Fifteen rounds of side-chain swaps in an antibody Fv

The target was a DUF4351 domain-containing protein from Planktothrix agardhii.

Target sequence, possibly a single domain: MTQGRAEGRAEGRAEGRAEGRAEGIEIGQINLIKRQLKRQLGELNQSIEDSLSQLSSEQLSALAEAIFDFSSVGDLSSWLETNCPS

Starting Fv, numbered sequentially along each chain: VH: QVQLKESGPGILQPSQTLSLTCSFSGFSLDDDYADISWIRQPSGKGLEWLAHILSDGDEFYNPSLKSRLKISKDTSNNQVFLKITSVDTADTATYYCVQDAFNYWGQGTSVTVSS VL: DIVLTQSPGSLAVSLGQRATISCRASESLLGKKYILLHWYQQKPGQPPKLLIYRASSRASGIPDRFSGSGSRTDFTLTINPVEADDVATYYCQQFRGSSDTFGAGTKLEIK

Predicted starting complex, target first:
Amino acid sequence: MTQGRAEGRAEGRAEGRAEGRAEGIEIGQINLIKRQLKRQLGELNQSIEDSLSQLSSEQLSALAEAIFDFSSVGDLSSWLETNCPS
Amino acid sequence: QVQLKESGPGILQPSQTLSLTCSFSGFSLDDDYADISWIRQPSGKGLEWLAHILSDGDEFYNPSLKSRLKISKDTSNNQVFLKITSVDTADTATYYCVQDAFNYWGQGTSVTVSS
Amino acid sequence: DIVLTQSPGSLAVSLGQRATISCRASESLLGKKYILLHWYQQKPGQPPKLLIYRASSRASGIPDRFSGSGSRTDFTLTINPVEADDVATYYCQQFRGSSDTFGAGTKLEIK
């Protein structure tokens, strides 16, 4: 739940905060991978950015391993099409 | 890129106040998920969480140490601070600052309280 | 207030075999949506590195020989197969309460 920072009593705030911290881990992992991809491949278009933001934790883990083999944005696009069919 | 670096006094005497600074880059304390924690580890021992300061400004403290701890921030200079009052030898440890949402850790700063 | 009990305190495992590390919480770590437990690896002279988040999800760059499982209070980190690079101390962390706590750690050695 993205609204893990609940308003109200101190206990509700602590619970909401804990849920937000749990959700933020994946956001941080996506941001790290995006930064590495941009460093290796240059700027990414919005379509690719959107696709990256929708990856599951399993897909993120697989991408983190594959990134070392990429030499072009085309390699990334092909990987996304193969591993993240919608 | 997110980077964090701790700095502190290295060595201090019992009863003094330990002042630690976490300097960081790659995010702002005004950003969502911009939470910072302090964690310490005595040599050869486990990890102990000390405090959080959250992006919305809320502060949380380890209850066994709360009377001695103060966390604070300076958003314009990208710094977070921790003070520990009335130190003794049990406070000897490596001190880490951590960006919680991304789980990035600084390299740590060693603090020795010597009598 | 939530106590995490790790076992064993240390273990020695042959290369290629399975290592199993347990973390038991004094209260349920099941939050509203997520299980609020992480696993870390720490090598000498380095800060801890996140291995498994939310009990069972691998962090970025962590090989699939690391896996986590668990219910409300009983959690397991499994390393299979164990490789030489895995010599380290492993910690579980809970963040469900108003304060974070860590397990005491489990030191893994190669037999």
């Amino acid at each position: 739940m993205t609204q893990g920072r609940a308003e109200g009593r101190a206990e509700g705030r602590a619970e909401g905060r804990a849920e937000g911290r749990a959700e933020g881990i994946e956001i941080g992992q996506i941001n790290l991978i995006k930064r590495q991809l941009k460093r290796q491949l240059g700027e990414l278009n919005q379509s690719i950015e959107d696709s990256l933001s929708q990856l599951s934790s399993e897909q993120l883990s697989a991408l983190a391993e594959a990134i070392f083999d990429f030499s072009s944005v085309g390699d990334l696009s092909s990987w996304l099409e193969t591993n993240c069919p919608s | 890129q997110v980077q964090l670096k701790e700095s502190g006094p290295g060595i201090l005497q019992p009863s003094q106040t330990l002042s630690l600074t976490c300097s960081f880059s790659g995010f702002s304390l005004d950003d969502d998920y911009a939470d910072i924690s302090w964690i310490r580890q005595p040599s050869g021992k486990g990890l102990e969480w000390l405090a959080h300061i959250l992006s919305d400004g809320d502060e949380f403290y380890n209850p066994s140490l709360k009377s001695r701890l103060k966390i604070s921030k300076d958003t314009s200079n990208n710094q977070v601070f921790l003070k520990i009052t009335s130190v003794d030898t049990a406070d000897t440890a490596t001190y880490y600052c951590v960006q919680d949402a991304f789980n990035y850790w600084g390299q740590g700063t060693s603090v020795t309280v010597s009598s | 207030d939530i106590v995490l009990t790790q076992s064993p305190g240390s273990l020695a495992v042959s290369l290629g075999q399975r290592a199993t590390i347990s973390c038991r919480a004094s209260e349920s770590l099941l939050g509203k949506k997520y299980i609020l437990l992480h696993w870390y690896q720490q090598k000498p002279g380095q800060p801890p590195k996140l291995l498994i988040y939310r009990a069972s999800s691998r962090a970025s760059g962590i090989p699939d020989r690391f896996s986590g499982s668990g219910s409300r209070t009983d959690f397991t980190l499994t390393i299979n197969p164990v490789e030489a690079d895995d010599v380290a101390t492993y910690y579980c962390q809970q963040f469900r309460g108003s304060s974070d706590t860590f397990g005491a750690g489990t030191k893994l050695e190669i037999k």

All structures and binding outcomes here were computed, and none was checked by experiment.

The first mutant combined heavy Y33R, heavy D100W and light Y34L, and it was predicted to bind far worse. Heavy Y33 had rested against target G24 and I27, while heavy D100 had grazed target R21 and I25. Light Y34 had covered target E19, A22 and E23. The mutant could not be placed reliably, so its contacts were unknown, but losing two aromatic surfaces while adding bulk elsewhere may have spoiled the fit.

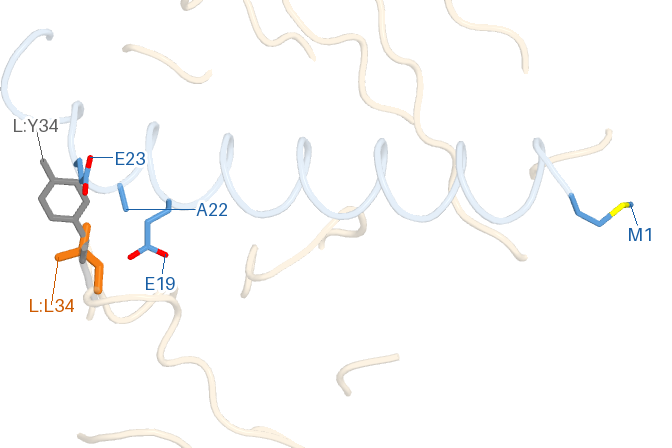
Light Y34L is shown with target M1, E19, A22 and E23, with the old side chain in gray, the new one in orange and target residues in blue. In every panel, a dashed line is a polar contact in that particular model; some don't hold up in repeat predictions, and the text doesn't count them.

Light Y53I and light R96W, also made on the starting sequence, were expected to hurt badly. Light Y53, a framework residue, had lain against target I25 and E26, whereas light R96 in CDR-L3 had only brushed target A18. Again no trustworthy pose emerged. A shorter, branched isoleucine might not replace the tyrosine ring, though the tryptophan could also have been responsible.

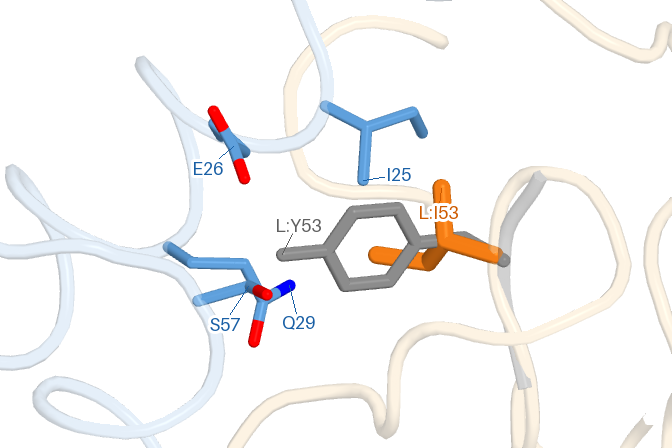
Light Y53I is overlaid on the parent's pose beside target I25, E26, Q29 and S57.

Three conservative swaps, light K33R, S57N and D100E, were predicted to weaken binding. The backbone of light K33 had hydrogen-bonded to target E19, light S57 had skimmed target S57, and light D100 had formed a salt bridge with target R21. All charges were preserved, and without a dependable pose the loss went unexplained. The parent sequence stayed unchanged.

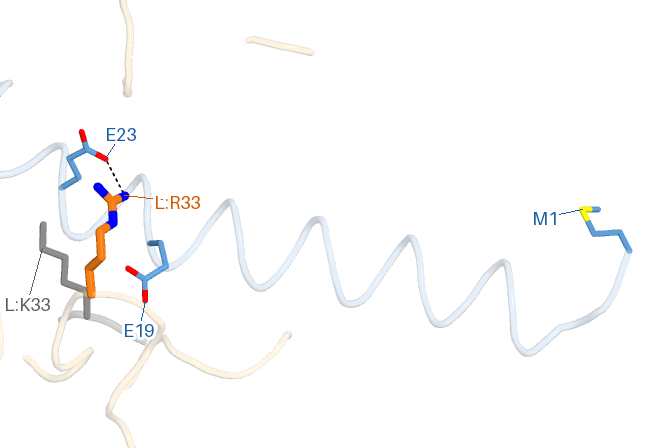
Light K33R is shown with target M1, E19 and E23.

A mutant pairing heavy F102M with light S60F was predicted to bind far better. In CDR-L2, light S60 had offered only a backbone hydrogen bond to target Q29. Phenylalanine kept that bond and spread across target L32, I33, Q36 and A64, a largely nonpolar patch suited to a ring. In CDR-H3, heavy F102 had touched target G28, while the flexible methionine reached target N31 and R35. Light R58 also gained a salt bridge to target E65. Burying more nonpolar surface probably helped, though neither swap was tested alone. Both entered the parent sequence.

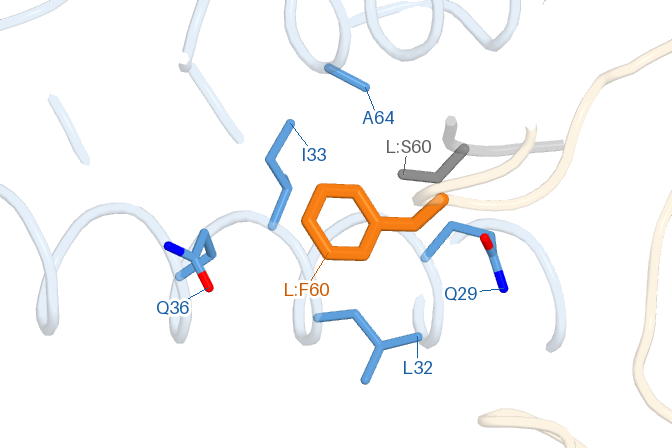
Light S60F is shown among target Q29, L32, I33, Q36 and A64.

Heavy D35N with light S57F left predicted binding about the same, and neither was kept. Heavy position 35 hardly met target R21 with either side chain. Light F57 exchanged the serine's hydrogen bond to target S57 for packing against target S57 and E58, while light R54 lost its hold on target A22. Gains and losses may have cancelled.

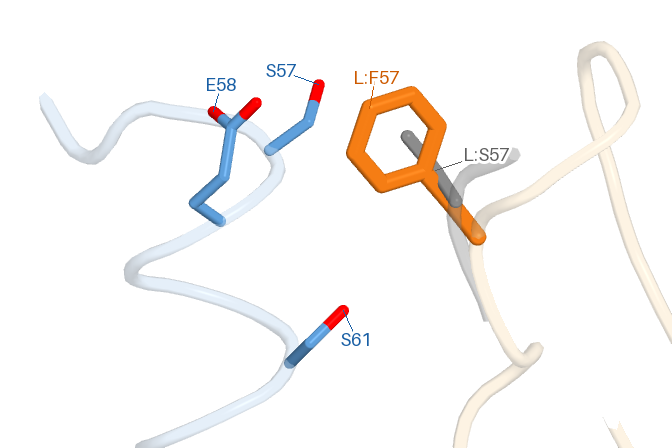
Light S57F is shown beside target S57, E58 and S61.

Together, heavy D58E, heavy D100N and light D100E were expected to hurt. Heavy E58 preserved a salt bridge to target R13. In the parent sequence, however, heavy D100 had paired with target R21, and the neutral asparagine offered only a hydrogen bond and packing. Light D100 had bridged target R17 and R21, but the glutamate held R21 alone. Weaker charge pairing with these arginines was a plausible cause, and the mutant was dropped.

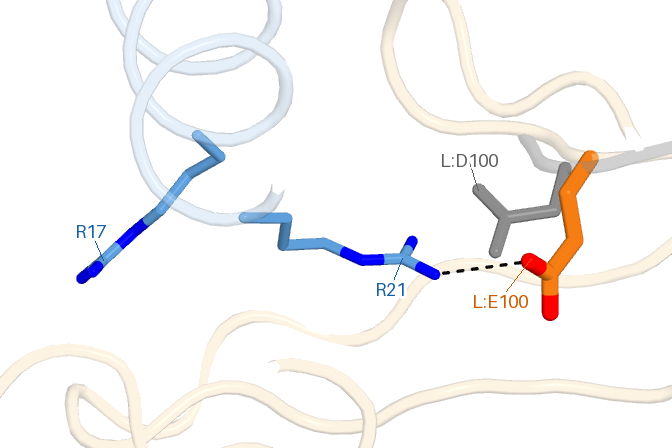
Light D100E is shown with target R17 and R21.

Light R54H, S98E and D100E came next and were predicted to strengthen binding. In CDR-L2, light H54 gave up the arginine's salt bridge to target E26 but still packed against target A22, I25 and E26 and hydrogen-bonded to the A22 backbone. Light E98 lost a backbone hydrogen bond to target R17. This time light E100 bridged both target R17 and R21 and packed against them, so its contacts seemed to depend on context. Heavy Y33 also picked up target T2 and R5. No single swap could be credited, and all three joined the parent sequence.

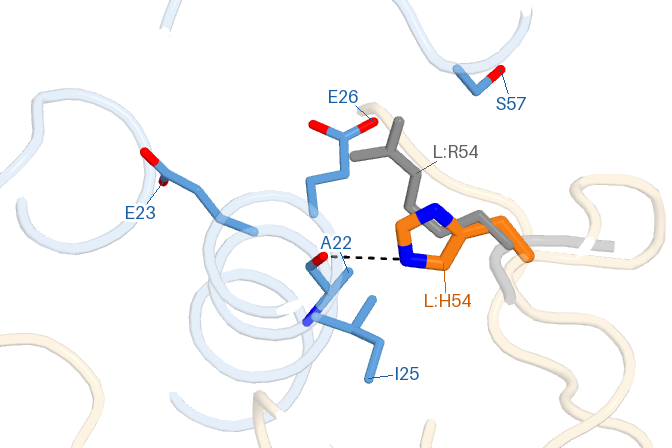
Light R54H is shown with target A22, E23, I25, E26 and S57.

Heavy D58E, light L36I and light F95Y were expected to make little difference. Heavy D58, by now paired with target R9, lost steady contact on becoming glutamate, and light position 36 stayed marginal. Light Y95 remained against target R21 and added a hydrogen bond to the backbone of target A22, perhaps offsetting the lost salt bridge. The parent sequence was retained.

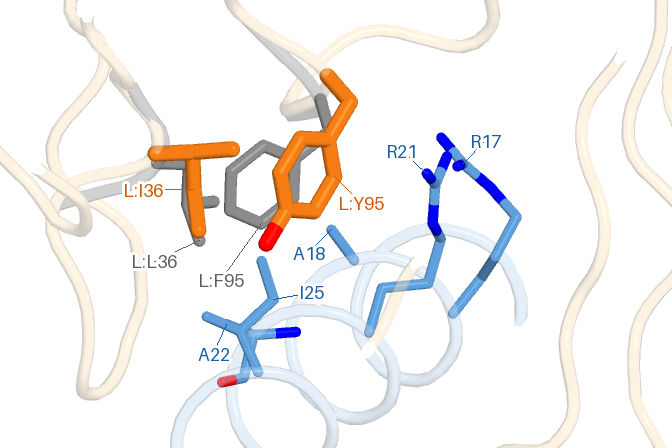
Light F95Y and L36I are shown near target R17, A18, R21, A22 and I25.

Two CDR-H2 swaps, heavy S55T and E59D, were predicted to leave binding much as it was and were set aside. Heavy S55 had scarcely reached target R5, and threonine made no lasting contact. Heavy position 59 bonded to target R13 through its backbone, which a shorter side chain did not disturb.

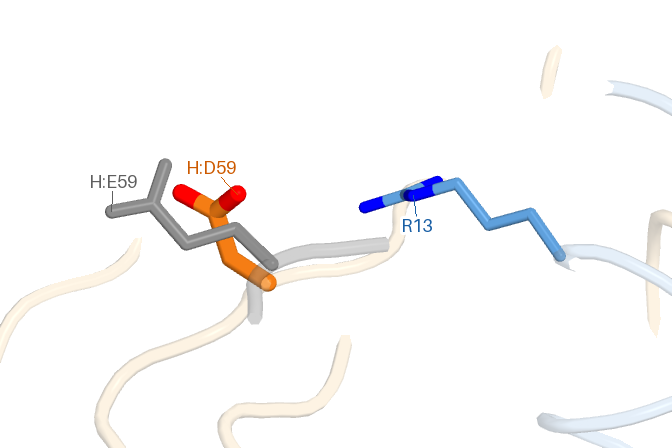
Heavy E59D is shown beside target R13.

The mutant carrying heavy F27W, heavy D32M and light E98L was predicted to bind about as well as the parent sequence. Neither CDR-H1 position engaged the target before or after. Light L98 traded a faint contact with target R17 for packing on target A10 and E11. The added nonpolar bulk brought no evident benefit and was not carried forward.

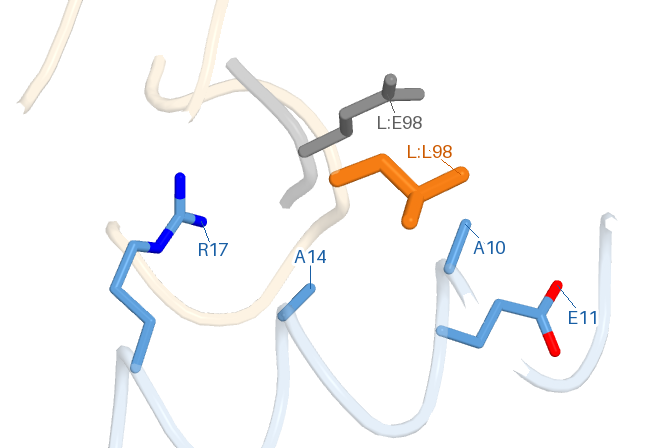
Light E98L is shown with target A10, E11, A14 and R17.

Heavy D35N and L54E were expected neither to help nor to hurt, and were not adopted. Heavy D35 had formed a salt bridge with target R5, and heavy L54 had leaned on the same arginine. Both contacts vanished, and the new glutamate only grazed target R17. This suggested that contacts near the target's N-terminus counted for little.

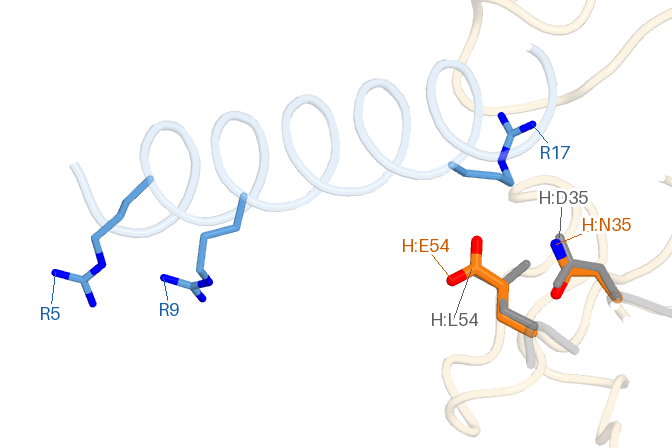
Heavy L54E and D35N are shown with target R5, R9 and R17.

With heavy F27T, light F60V and light S99G, predicted binding again hardly moved. Heavy position 27 stayed off the target, and light position 99 lost only a slight touch on target R17. Light V60 no longer reached target Q36 or A64, but it still covered target L32 and I33 and kept the backbone bond to target Q29. A smaller nonpolar side chain thus seemed sufficient, although the parent sequence kept its phenylalanine.

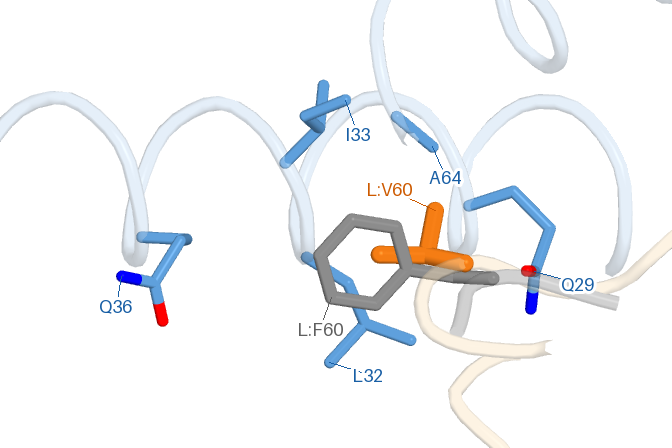
Light F60V is shown among target Q29, L32, I33, Q36 and A64.

Heavy D58E, F60Y and D100N were predicted to have no clear effect. Heavy position 58 switched its salt bridge from target R9 to R13, and heavy Y60 lay against target R13 and R17 as phenylalanine had. Heavy N100 still packed on target R21 but lost the salt bridge, which appeared dispensable in this setting. None of the swaps was kept.

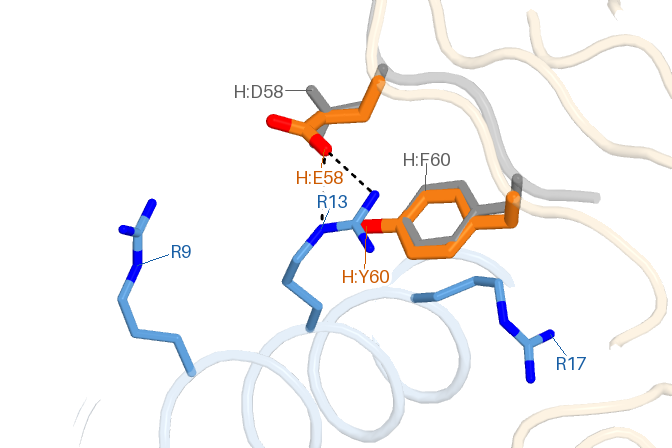
Heavy F60Y and D58E are shown with target R9, R13 and R17.

When heavy D58E and D100N were combined with light H54R instead, the mutant was predicted to bind worse and was discarded. The heavy swaps behaved much as in the previous mutant. Light R54 regained its salt bridge to target E26, while light Y34 lost its packing there. The comparison pointed toward histidine being preferable at light position 54 despite the missing charge pair, although the two mutants also differed at heavy position 60.

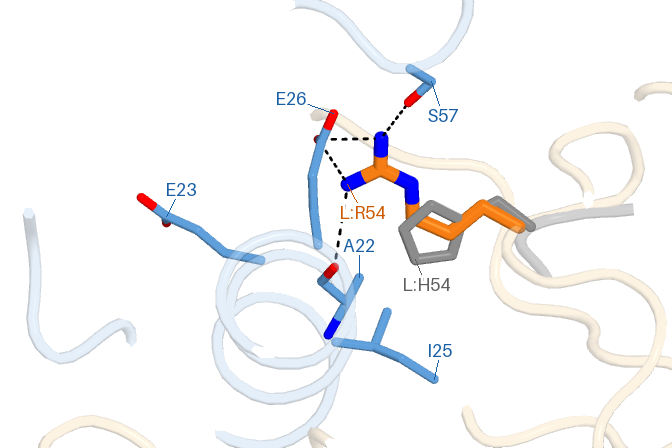
Light H54R is shown with target A22, E23, I25, E26 and S57.

Heavy I36V, heavy A101N and light F95P were expected to help, and they became part of the parent sequence. In CDR-H3, heavy N101 kept alanine's contact with target G24 and added a hydrogen bond to its backbone, which glycine leaves accessible. Light P95 gave up the ring's packing on target R21 and A22, while heavy D35 and L54 gained contacts with R21 and heavy H52 bonded to target R17. Heavy position 36 made no steady contact either way. The heavy chain may have settled more closely around the arginines, but the individual contributions could not be separated.

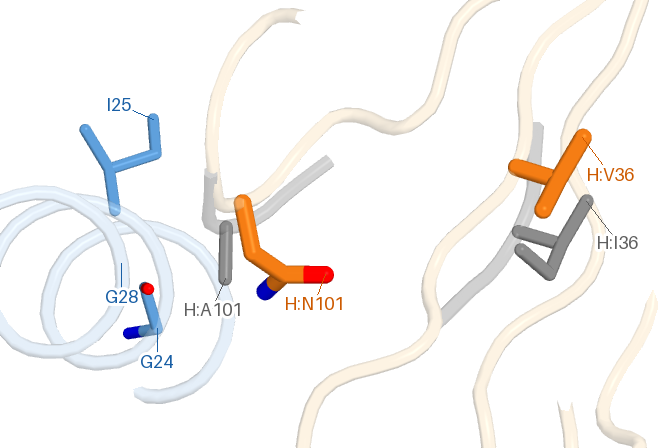
Heavy A101N and I36V are shown with target G24, I25 and G28.

That mutant was the best design overall and was predicted to bind far better than the start, with a confidently modelled interface. It carried heavy I36V, A101N and F102M, plus light R54H, S60F, F95P, S98E and D100E.

Final sequence: VH: QVQLKESGPGILQPSQTLSLTCSFSGFSLDDDYADVSWIRQPSGKGLEWLAHILSDGDEFYNPSLKSRLKISKDTSNNQVFLKITSVDTADTATYYCVQDNMNYWGQGTSVTVSS VL: DIVLTQSPGSLAVSLGQRATISCRASESLLGKKYILLHWYQQKPGQPPKLLIYHASSRAFGIPDRFSGSGSRTDFTLTINPVEADDVATYYCQQPRGESETFGAGTKLEIK

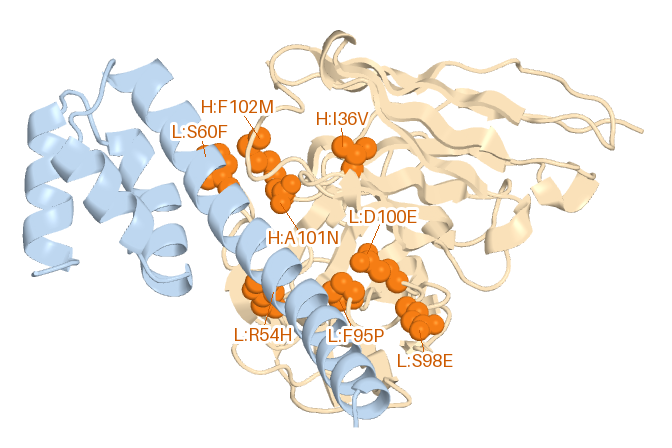
The final complex is shown with the target in pale blue, the binder in pale orange and the side chains that differ from the start as orange spheres.

The predictions favored a binder that followed the changing chemistry along the target's helical surface. Around target L32 and I33, that meant nonpolar side chains: phenylalanine or valine at light 60, alongside heavy M102 and Y104. The middle stretch, target A22 to I27, suited the rings of heavy Y33, light Y34 and light Y53, with light H54 and heavy N101 bonding to the target's backbone. Target R21 was met by acids at heavy 35, heavy 100 and light 100, while heavy H52 and F60 held target R17.

The predictions argued against replacing those central tyrosines, restoring arginine at light 54, or weakening several salt bridges to target R17 and R21 at once, though each warning came from combined swaps. Changing side chains away from the interface or chasing contacts at the target's N-terminus offered little expected gain.